User: What is the target, and where is the site?

Advisor: It is a YbaB/EbfC family DNA-binding protein from Mycobacteriaceae. The site spans a set of strands, their adjoining loops and neighboring helices. All structures and binding effects described here are computed, not measured.

User: The target sequence is MAVYEYPDYQAHAAMVAGMKERIQRMNKVLVRLEQEWDNAGMDARSSNHDVALSVDCKGRLMSLSLAEGCTTRYDHIGLEELINATLKKAVTDMNEETLHIEREIGEEARGS
The starting antibody Fv is VH: EVQLVQSGAEVKKPGESLKISCKGSGYTYIYNYAHWVRQAPGQRLEWMGSINTNDGTPAYNQKFKDRFVFSLDTSVSTAYLQISSLKAEDTAVYYCARGLWRTMDYWGQGTTVTVSS VL: DIQMTQSPSSVSASVGDRVTITCSASQGSRHYLNWYQQKPGKAPKLLIYHASDLGSGVPSRFSGSGSGTDFTLTISSLQPEDFATYYCQYSYSYTFTFGGGTKLEIK

In silico complex, binder last:
Amino acid sequence: MAVYEYPDYQAHAAMVAGMKERIQRMNKVLVRLEQEWDNAGMDARSSNHDVALSVDCKGRLMSLSLAEGCTTRYDHIGLEELINATLKKAVTDMNEETLHIEREIGEEARGS
Amino acid sequence: EVQLVQSGAEVKKPGESLKISCKGSGYTYIYNYAHWVRQAPGQRLEWMGSINTNDGTPAYNQKFKDRFVFSLDTSVSTAYLQISSLKAEDTAVYYCARGLWRTMDYWGQGTTVTVSS
Amino acid sequence: DIQMTQSPSSVSASVGDRVTITCSASQGSRHYLNWYQQKPGKAPKLLIYHASDLGSGVPSRFSGSGSGTDFTLTISSLQPEDFATYYCQYSYSYTFTFGGGTKLEIK
Repeated sequence: MAVYEYPDYQAHAAMVAGMKERIQRMNKVLVRLEQEWDNAGMDARSSNHDVALSVDCKGRLMSLSLAEGCTTRYDHIGLEELINATLKKAVTDMNEETLHIEREIGEEARGS
Repeated sequence: EVQLVQSGAEVKKPGESLKISCKGSGYTYIYNYAHWVRQAPGQRLEWMGSINTNDGTPAYNQKFKDRFVFSLDTSVSTAYLQISSLKAEDTAVYYCARGLWRTMDYWGQGTTVTVSS
Repeated sequence: DIQMTQSPSSVSASVGDRVTITCSASQGSRHYLNWYQQKPGKAPKLLIYHASDLGSGVPSRFSGSGSGTDFTLTISSLQPEDFATYYCQYSYSYTFTFGGGTKLEIK
């Protein structure tokens, strides 16, 4: 009864303080993760190097380079397919990079 | 195929200014980045900054925010580096490079700048 | 605020040797590391991008590996044209940093 008031008060205060610290740490990790993802990007090239491009973490095309003569060597369907295949590679590699970023930041947070 | 051709060597005195050109060919100029990289004699490569060839937005390395100006003329696929108030320490080879965001895959031949003190 | 430490600063080797050059970042969790080759009086040439992908026209004797903070350029069997200075370059967001270079000389 008296034990109920005194122990509960101390235990609750410590639990709330611990939860606040964990939430603050989690918020710092999430902010850093968002910053790292926003800064992430990936380059890709077709195997014949006729197409080179880069994407950001949202898959937005950041740059595109077509080799001289592409419109002569390919019809529009062939060129579209080559660009799309190269873009798919870039997005696939970007997805792997975002997982790598998440893993590394998660490990750092747990290690400290 | 992809080529970047820079203007010729410059010999200058302190306090003068210069403008280096870098003409690109063999690629889609306006969907790229043009980078500027400096190499002083016997020193490492040093990234100066870049300019987005689509909208002309420059990004400068903090060290080069003063006296160095990047610009474009997309009608002739040419990037420019302007250096004002030249100092002896500006003596270096200046390279332009084409960038796909994270890489500098094709480089100009370099422009040697000598500033006699 | 990323520092790149490249080692060794120079190496002497013979044609046919296997050479390994390392590059370490002071911090990092990214694979945005590139390797460049520069011959005296010439512009750099891209060798490796994204830590391990070969640049255009780069011979297969060049390979890159590594992740996190530690990266390696390997030349499996040196050729006469490989004697040059090699630079690593790390990119983070809009910041680009070159290593100090490794000069590869004939023994």
How are their residues named?

Advisor: H: marks the antibody's heavy chain and L: its light chain, each numbered sequentially. Unprefixed residues belong to the target. The starting design, our first running best, has no reliably modelled pose.

User: Assess whether H:T103Y damages binding.

Advisor: It doesn't; predicted binding is stable. Neither threonine nor tyrosine at this CDR-H3 position gives a dependable pose, so there are no contacts to compare. The starting design stays.

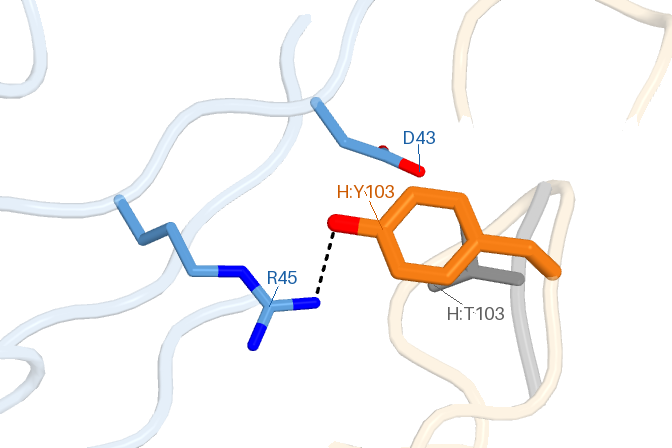
H:T103Y is shown near Asp43 and Arg45, with the old side chain gray, the new one orange and target residues blue. In every panel, a dashed line is a polar contact in that particular model; some don't hold up in repeat predictions, and the text doesn't count them.

User: If the binder carries H:W101F, does binding get stronger?

Advisor: Yes, it is predicted to get much stronger, and this becomes the running best. A credible pose appears, with H:Phe101 of CDR-H3 resting against Ala40, Gly41 and Met62 while its backbone hydrogen-bonds to Asp43. The smaller ring probably fits this surface better than tryptophan's bulky indole.

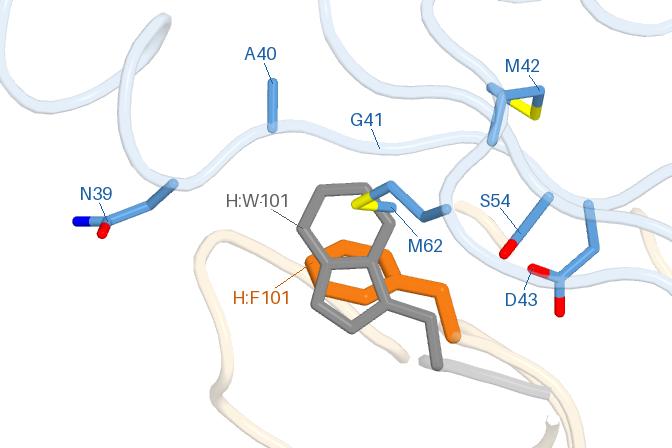
H:W101F is shown with Ala40, Gly41, Asp43 and Met62.

User: Up, down or flat: how does L:Y49T affect binding?

Advisor: Down, in the prediction. The framework residue L:Tyr49 lies against Arg45, which threonine only grazes. An aromatic face suits arginine's flat, charged end, and threonine seems too short to substitute. We keep tyrosine.

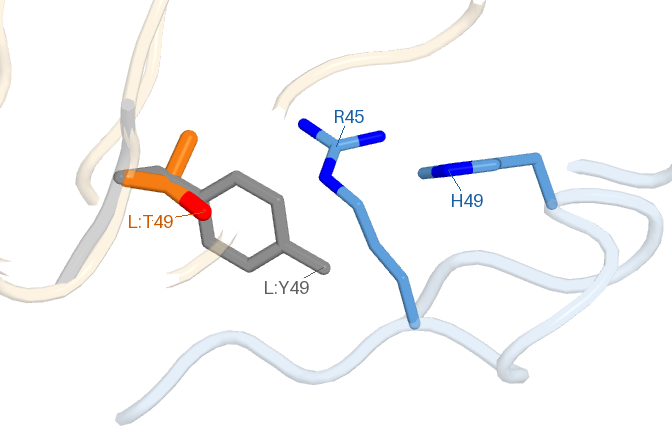
L:Y49T is shown with Arg45 and His49.

User: With H:L100F, is binding tightened or loosened?

Advisor: Loosened, by the look of the model, so leucine stays. In CDR-H3, H:Leu100 contacts Asp43, Arg45, Ala52 and Leu53. Phenylalanine keeps the last two but trades the others for Ser63 and Ser65. The pose shifts and makes some new contacts, but H:Phe101 loses Ala40, Met62 and its bond to Asp43. The ring may be too large to sit here without displacing the loop.

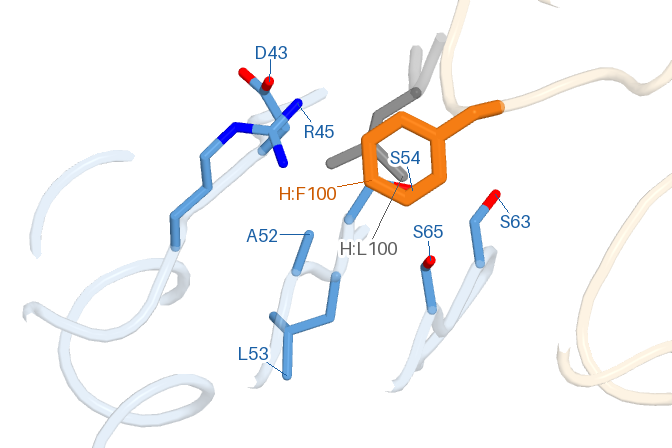
H:L100F is shown with Asp43, Arg45, Ala52, Leu53, Ser63 and Ser65.

User: For my report, what is the expected effect of H:F101Y + L:S29L + L:Y49R + L:Y94F?

Advisor: It is expected to diminish binding greatly, and none is kept. Beforehand, H:Phe101 sits on Ala40, Gly41 and Met62, L:Ser29 brushes His100 and Glu104, L:Tyr49 meets Arg45, and L:Tyr94 meets Asn39. The mutant has no trustworthy pose. Arginine facing Arg45 could be repulsive, but no single replacement can be blamed.

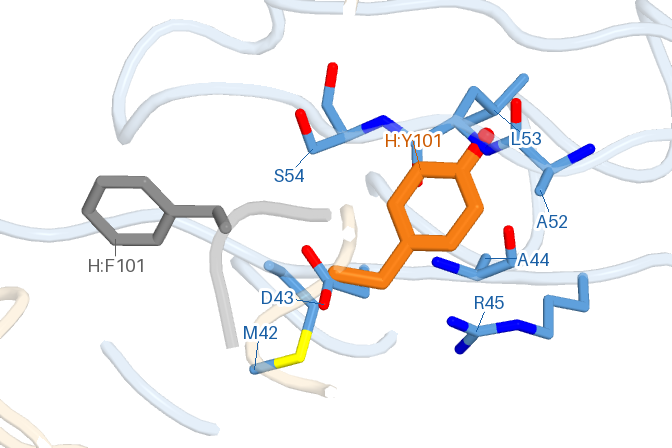
H:F101Y is shown near Met42, Asp43 and Ser54, with the mutant laid onto the earlier pose.

User: Describe how L:T95P binds compared with the running best.

Advisor: It is predicted to bind far more weakly and is dropped. Neither residue at this CDR-L3 position holds a steady target contact. Elsewhere, despite some gains, H:Phe101 leaves Met62, H:Arg102 loses its salt bridge to Glu97, and H:Thr103 loses its backbone bond to Asp43. Proline may reshape the loop, an indirect effect that the contacts cannot confirm.

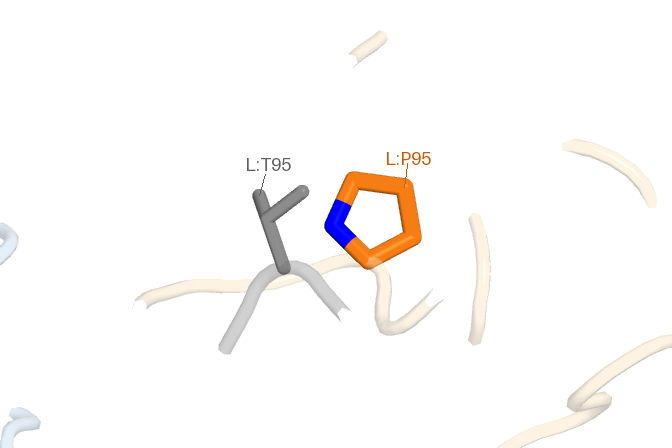
L:T95P is shown with no target residue close enough to draw.

User: Assess whether L:Y92F damages binding.

Advisor: It does; predicted binding suffers badly, so it is set aside. L:Tyr92 in CDR-L3 leans on Glu36, but phenylalanine hardly reaches it, and L:Arg30 loses contact with His100. Only a hydroxyl is removed, suggesting that this acidic neighborhood prefers a side chain with a polar group.

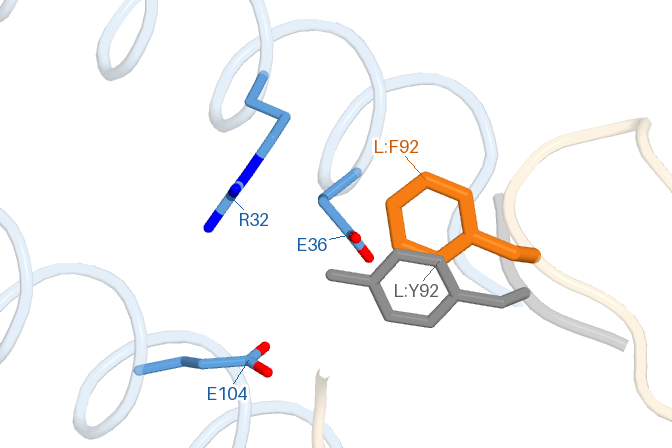
L:Y92F is shown with Arg32, Glu36 and Glu104.

User: Does H:Y29F + H:A34M + H:D55Y + L:Y92R make binding stronger?

Advisor: Yes, it is predicted to, and all four enter the running best. The two CDR-H1 positions make no steady target contact before or after. In CDR-H2, where aspartate had no lasting partner, H:Tyr55 hydrogen-bonds to the Leu61 backbone and lies against Met62. L:Arg92 exchanges the Glu36 contact for a salt bridge with Glu104.

The pose shifts too. H:Tyr33 and H:Asn52 engage Met62, while H:Phe101 leaves it and H:Thr103 loses its bond to Asp43. The new contacts plausibly help, but this mutant cannot apportion the credit.

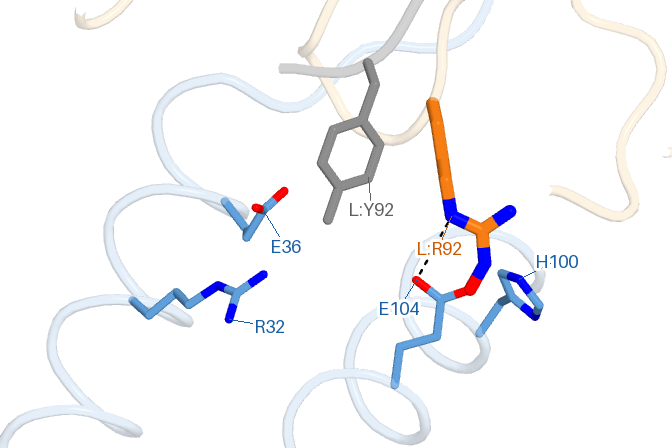
L:Y92R is shown with Glu36, His100 and Glu104.

User: Is H:Y55R up, down or flat?

Advisor: Down, as computed, so tyrosine remains. Arginine keeps neither the bond to the Leu61 backbone nor the contact with Met62. This supports a role for H:Tyr55, whose ring can cover methionine while its hydroxyl offers a hydrogen bond.

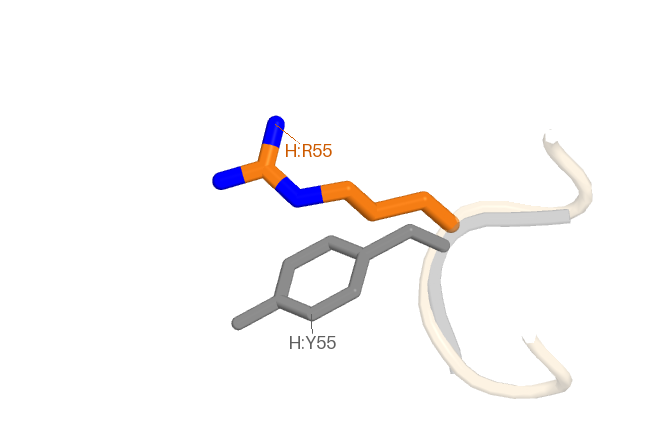
H:Y55R is shown with the old binder laid onto the new pose and no target residue close enough to draw.

User: Does H:Y31F tighten or loosen binding?

Advisor: Seemingly neither, in the prediction, and the running best is unchanged. This CDR-H1 residue loses Ser63 but retains its contact with Leu61 and its backbone-to-backbone bond with Leu64. The hydroxyl appears dispensable here.

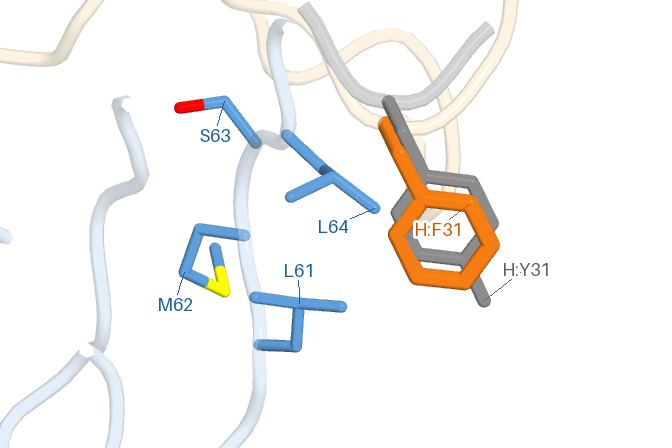
H:Y31F is shown with Leu61, Met62, Ser63 and Leu64.

User: In short, what is the expected effect of H:N32F?

Advisor: It is expected to diminish binding sharply and is not kept. H:Asn32 in CDR-H1 only skims Met62 and Ser63, yet phenylalanine leaves no reliable pose. A lightly contacting position may still lack room for a ring.

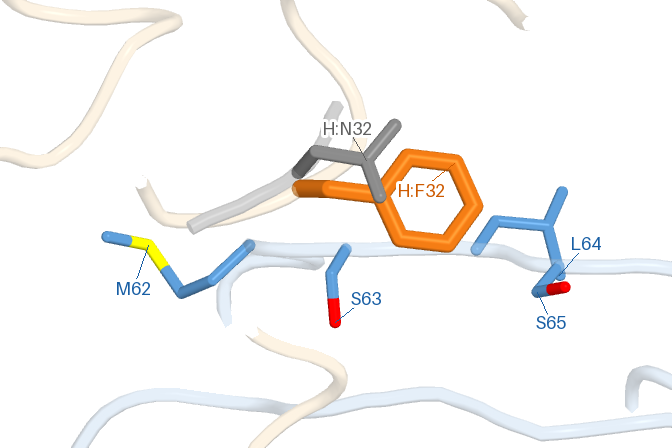
H:N32F is shown near Met62 and Ser63, with the mutant laid onto the earlier pose.

User: How does H:L100K compare with the running best?

Advisor: It binds far more weakly in the prediction, so leucine stays. H:Leu100 nestles against Asp43, Ala52 and Leu53, whereas lysine yields no convincing pose. Burying a charge on this partly nonpolar patch is probably costly, even with Asp43 nearby.

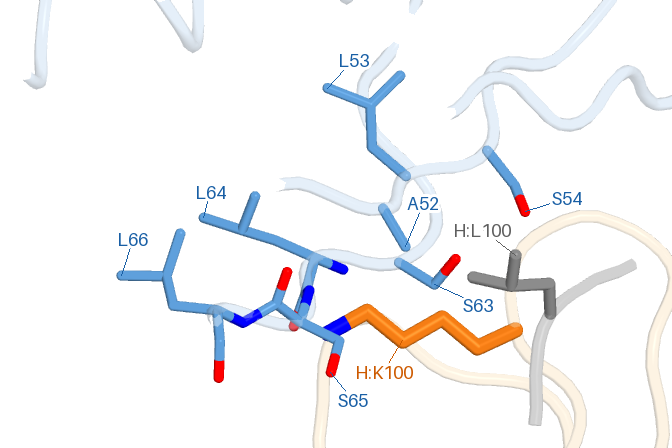
H:L100K is shown near Ala52, Leu53 and Ser54, with the mutant laid onto the earlier pose.

User: Assess whether H:T103V damages binding.

Advisor: It does; predicted binding suffers, and threonine is retained. H:Thr103 lightly touches Asp43 and Arg45, and valine only Asp43. Swapping a hydroxyl for a methyl may suit these charged neighbors poorly, though such faint contacts explain little.

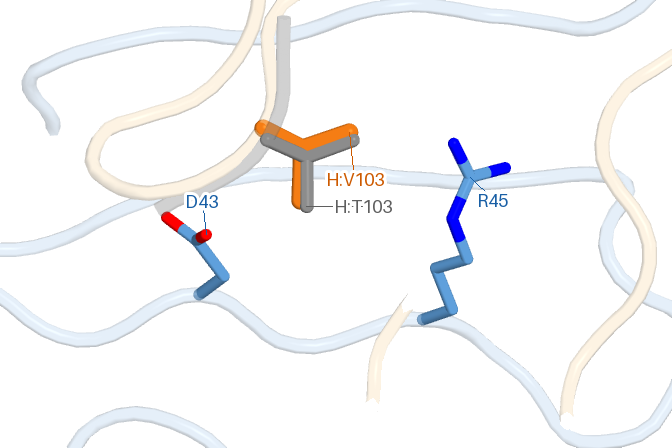
H:T103V is shown with Asp43 and Arg45.

User: If the binder carries H:G99D, does binding get stronger?

Advisor: No, it is predicted to weaken greatly, so glycine stays. H:Gly99 in CDR-H3 just brushes Ser63, and with aspartate no dependable pose remains. The loop may need glycine's small size or flexibility, and an added charge could compound the problem.

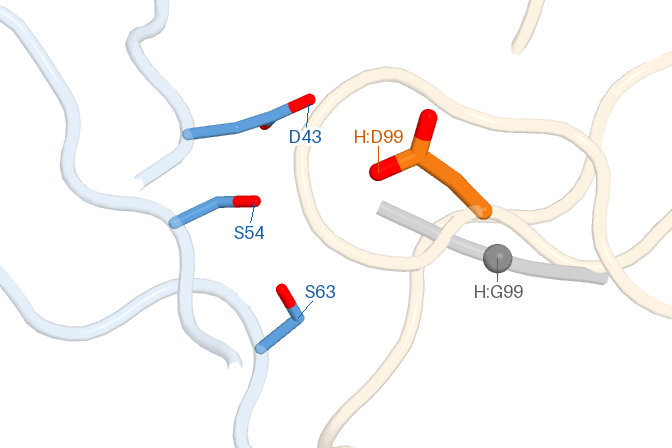
H:G99D is shown near Asp43, Ser54 and Ser63, with the mutant laid onto the earlier pose.

User: Up, down or flat for L:R92H?

Advisor: Up, as predicted, making this the running best. Histidine replaces the salt bridge to Glu104 with a hydrogen bond, while H:Arg102 loses its Asp43 packing and Glu97 salt bridge. These changes don't explain the gain, though a compact polar ring may fit better than a long, flexible arginine.

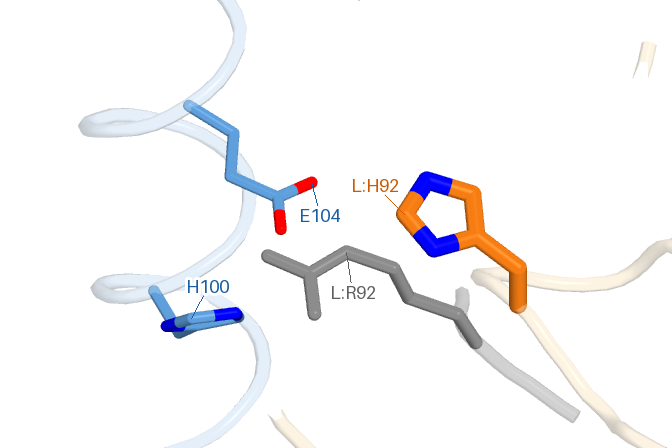
L:R92H is shown with His100 and Glu104.

User: With H:Y31R + H:R98Y + H:F101W + L:S29H, is binding tightened or loosened?

Advisor: Much loosened, by the look of the model, and all four are discarded. H:Arg31 gives up Leu61, Ser63 and the Leu64 bond, merely grazing Ser54. H:Tyr98 loses a faint contact with Ser65. H:Trp101 spreads over Asn39 through Met42 and bonds to the Asn39 backbone, but lacks phenylalanine's backbone bonds to Asp43 and Ser54. L:His29 touches His100 where serine hydrogen-bonded to it.

The pose shifts, and although new salt bridges form, H:Tyr33 and H:Asn52 release Met62. Losing the hold on the strands is a likely cause, but no replacement is isolated.

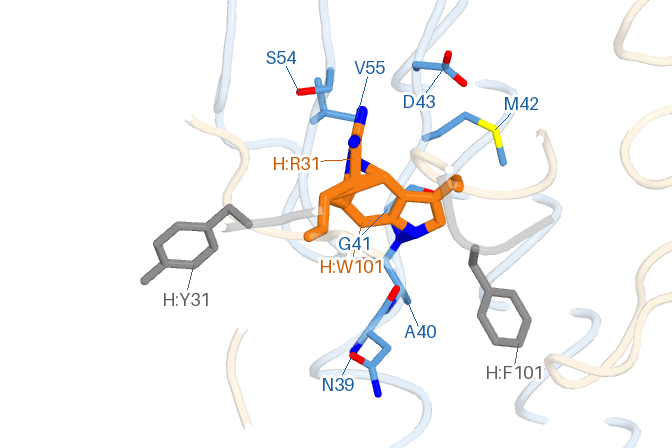
H:F101W and H:Y31R are shown with Asn39, Gly41, Asp43 and Ser54, with the old binder laid onto the new pose.

User: What is the expected effect of H:Y33L?

Advisor: It is expected to diminish binding severely, so tyrosine stays. H:Tyr33 in CDR-H1 covers Met62 and Ser63, and leucine gives no credible pose. Hydrophobicity alone seems insufficient to replace the broad aromatic side chain.

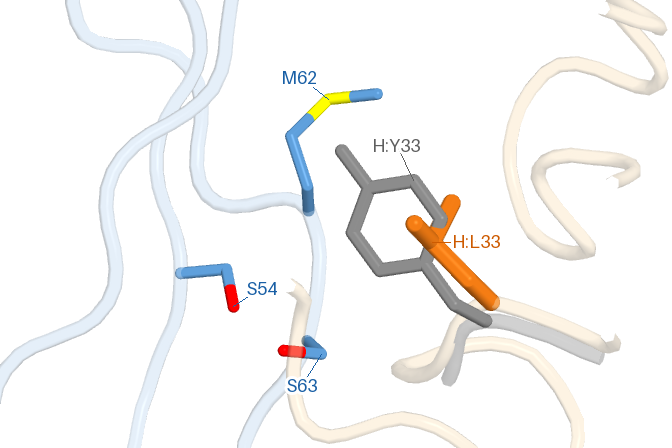
H:Y33L is shown near Ser54, Met62 and Ser63, with the mutant laid onto the earlier pose.

User: Which design is best overall?

Advisor: The one carrying H:Y29F + H:A34M + H:D55Y + H:W101F + L:Y92H. It has a confidently modelled interface and is predicted to bind far better than the start.

Its sequence is VH: EVQLVQSGAEVKKPGESLKISCKGSGYTFIYNYMHWVRQAPGQRLEWMGSINTNYGTPAYNQKFKDRFVFSLDTSVSTAYLQISSLKAEDTAVYYCARGLFRTMDYWGQGTTVTVSS VL: DIQMTQSPSSVSASVGDRVTITCSASQGSRHYLNWYQQKPGKAPKLLIYHASDLGSGVPSRFSGSGSGTDFTLTISSLQPEDFATYYCQYSHSYTFTFGGGTKLEIK

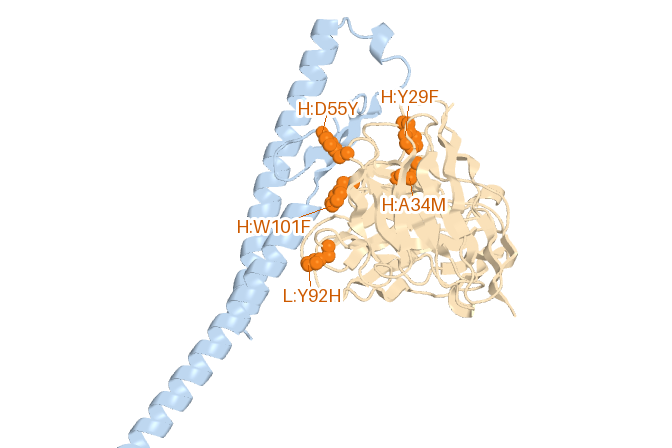
The final complex is shown with the target pale blue, the binder pale orange and side chains that differ from the start as orange spheres.

User: What does this target want from a binder?

Advisor: The predictions favor a close fit against the strands, combining packing with backbone hydrogen bonds. CDR-H3 does best with tiny H:Gly99, aliphatic H:Leu100 against Ala52 and Leu53, H:Phe101 over Ala40 and Gly41, and polar H:Thr103. The backbones of H:Phe101 and H:Arg102 bond to Asp43. The stretch from Leu61 to Leu64 favors aromatic residues at H:31, H:33 and H:55, with H:Asn52 bonding to the Met62 backbone.

On the light chain, the models favor L:Tyr49 against Arg45 and polar partners for the helices. L:His92 meets Glu104, L:Arg30 and L:Tyr32 meet Glu97, L:Ser29 meets His100, and L:Ser93 and L:Tyr94 meet Glu36.

The predictions argue against extra bulk at H:32, H:100 and H:101, aspartate at H:99, positive charge at H:55 or H:100, and proline at L:95. They also disfavor losing the rings at H:33 and L:49 or the polar groups at L:92 and H:103.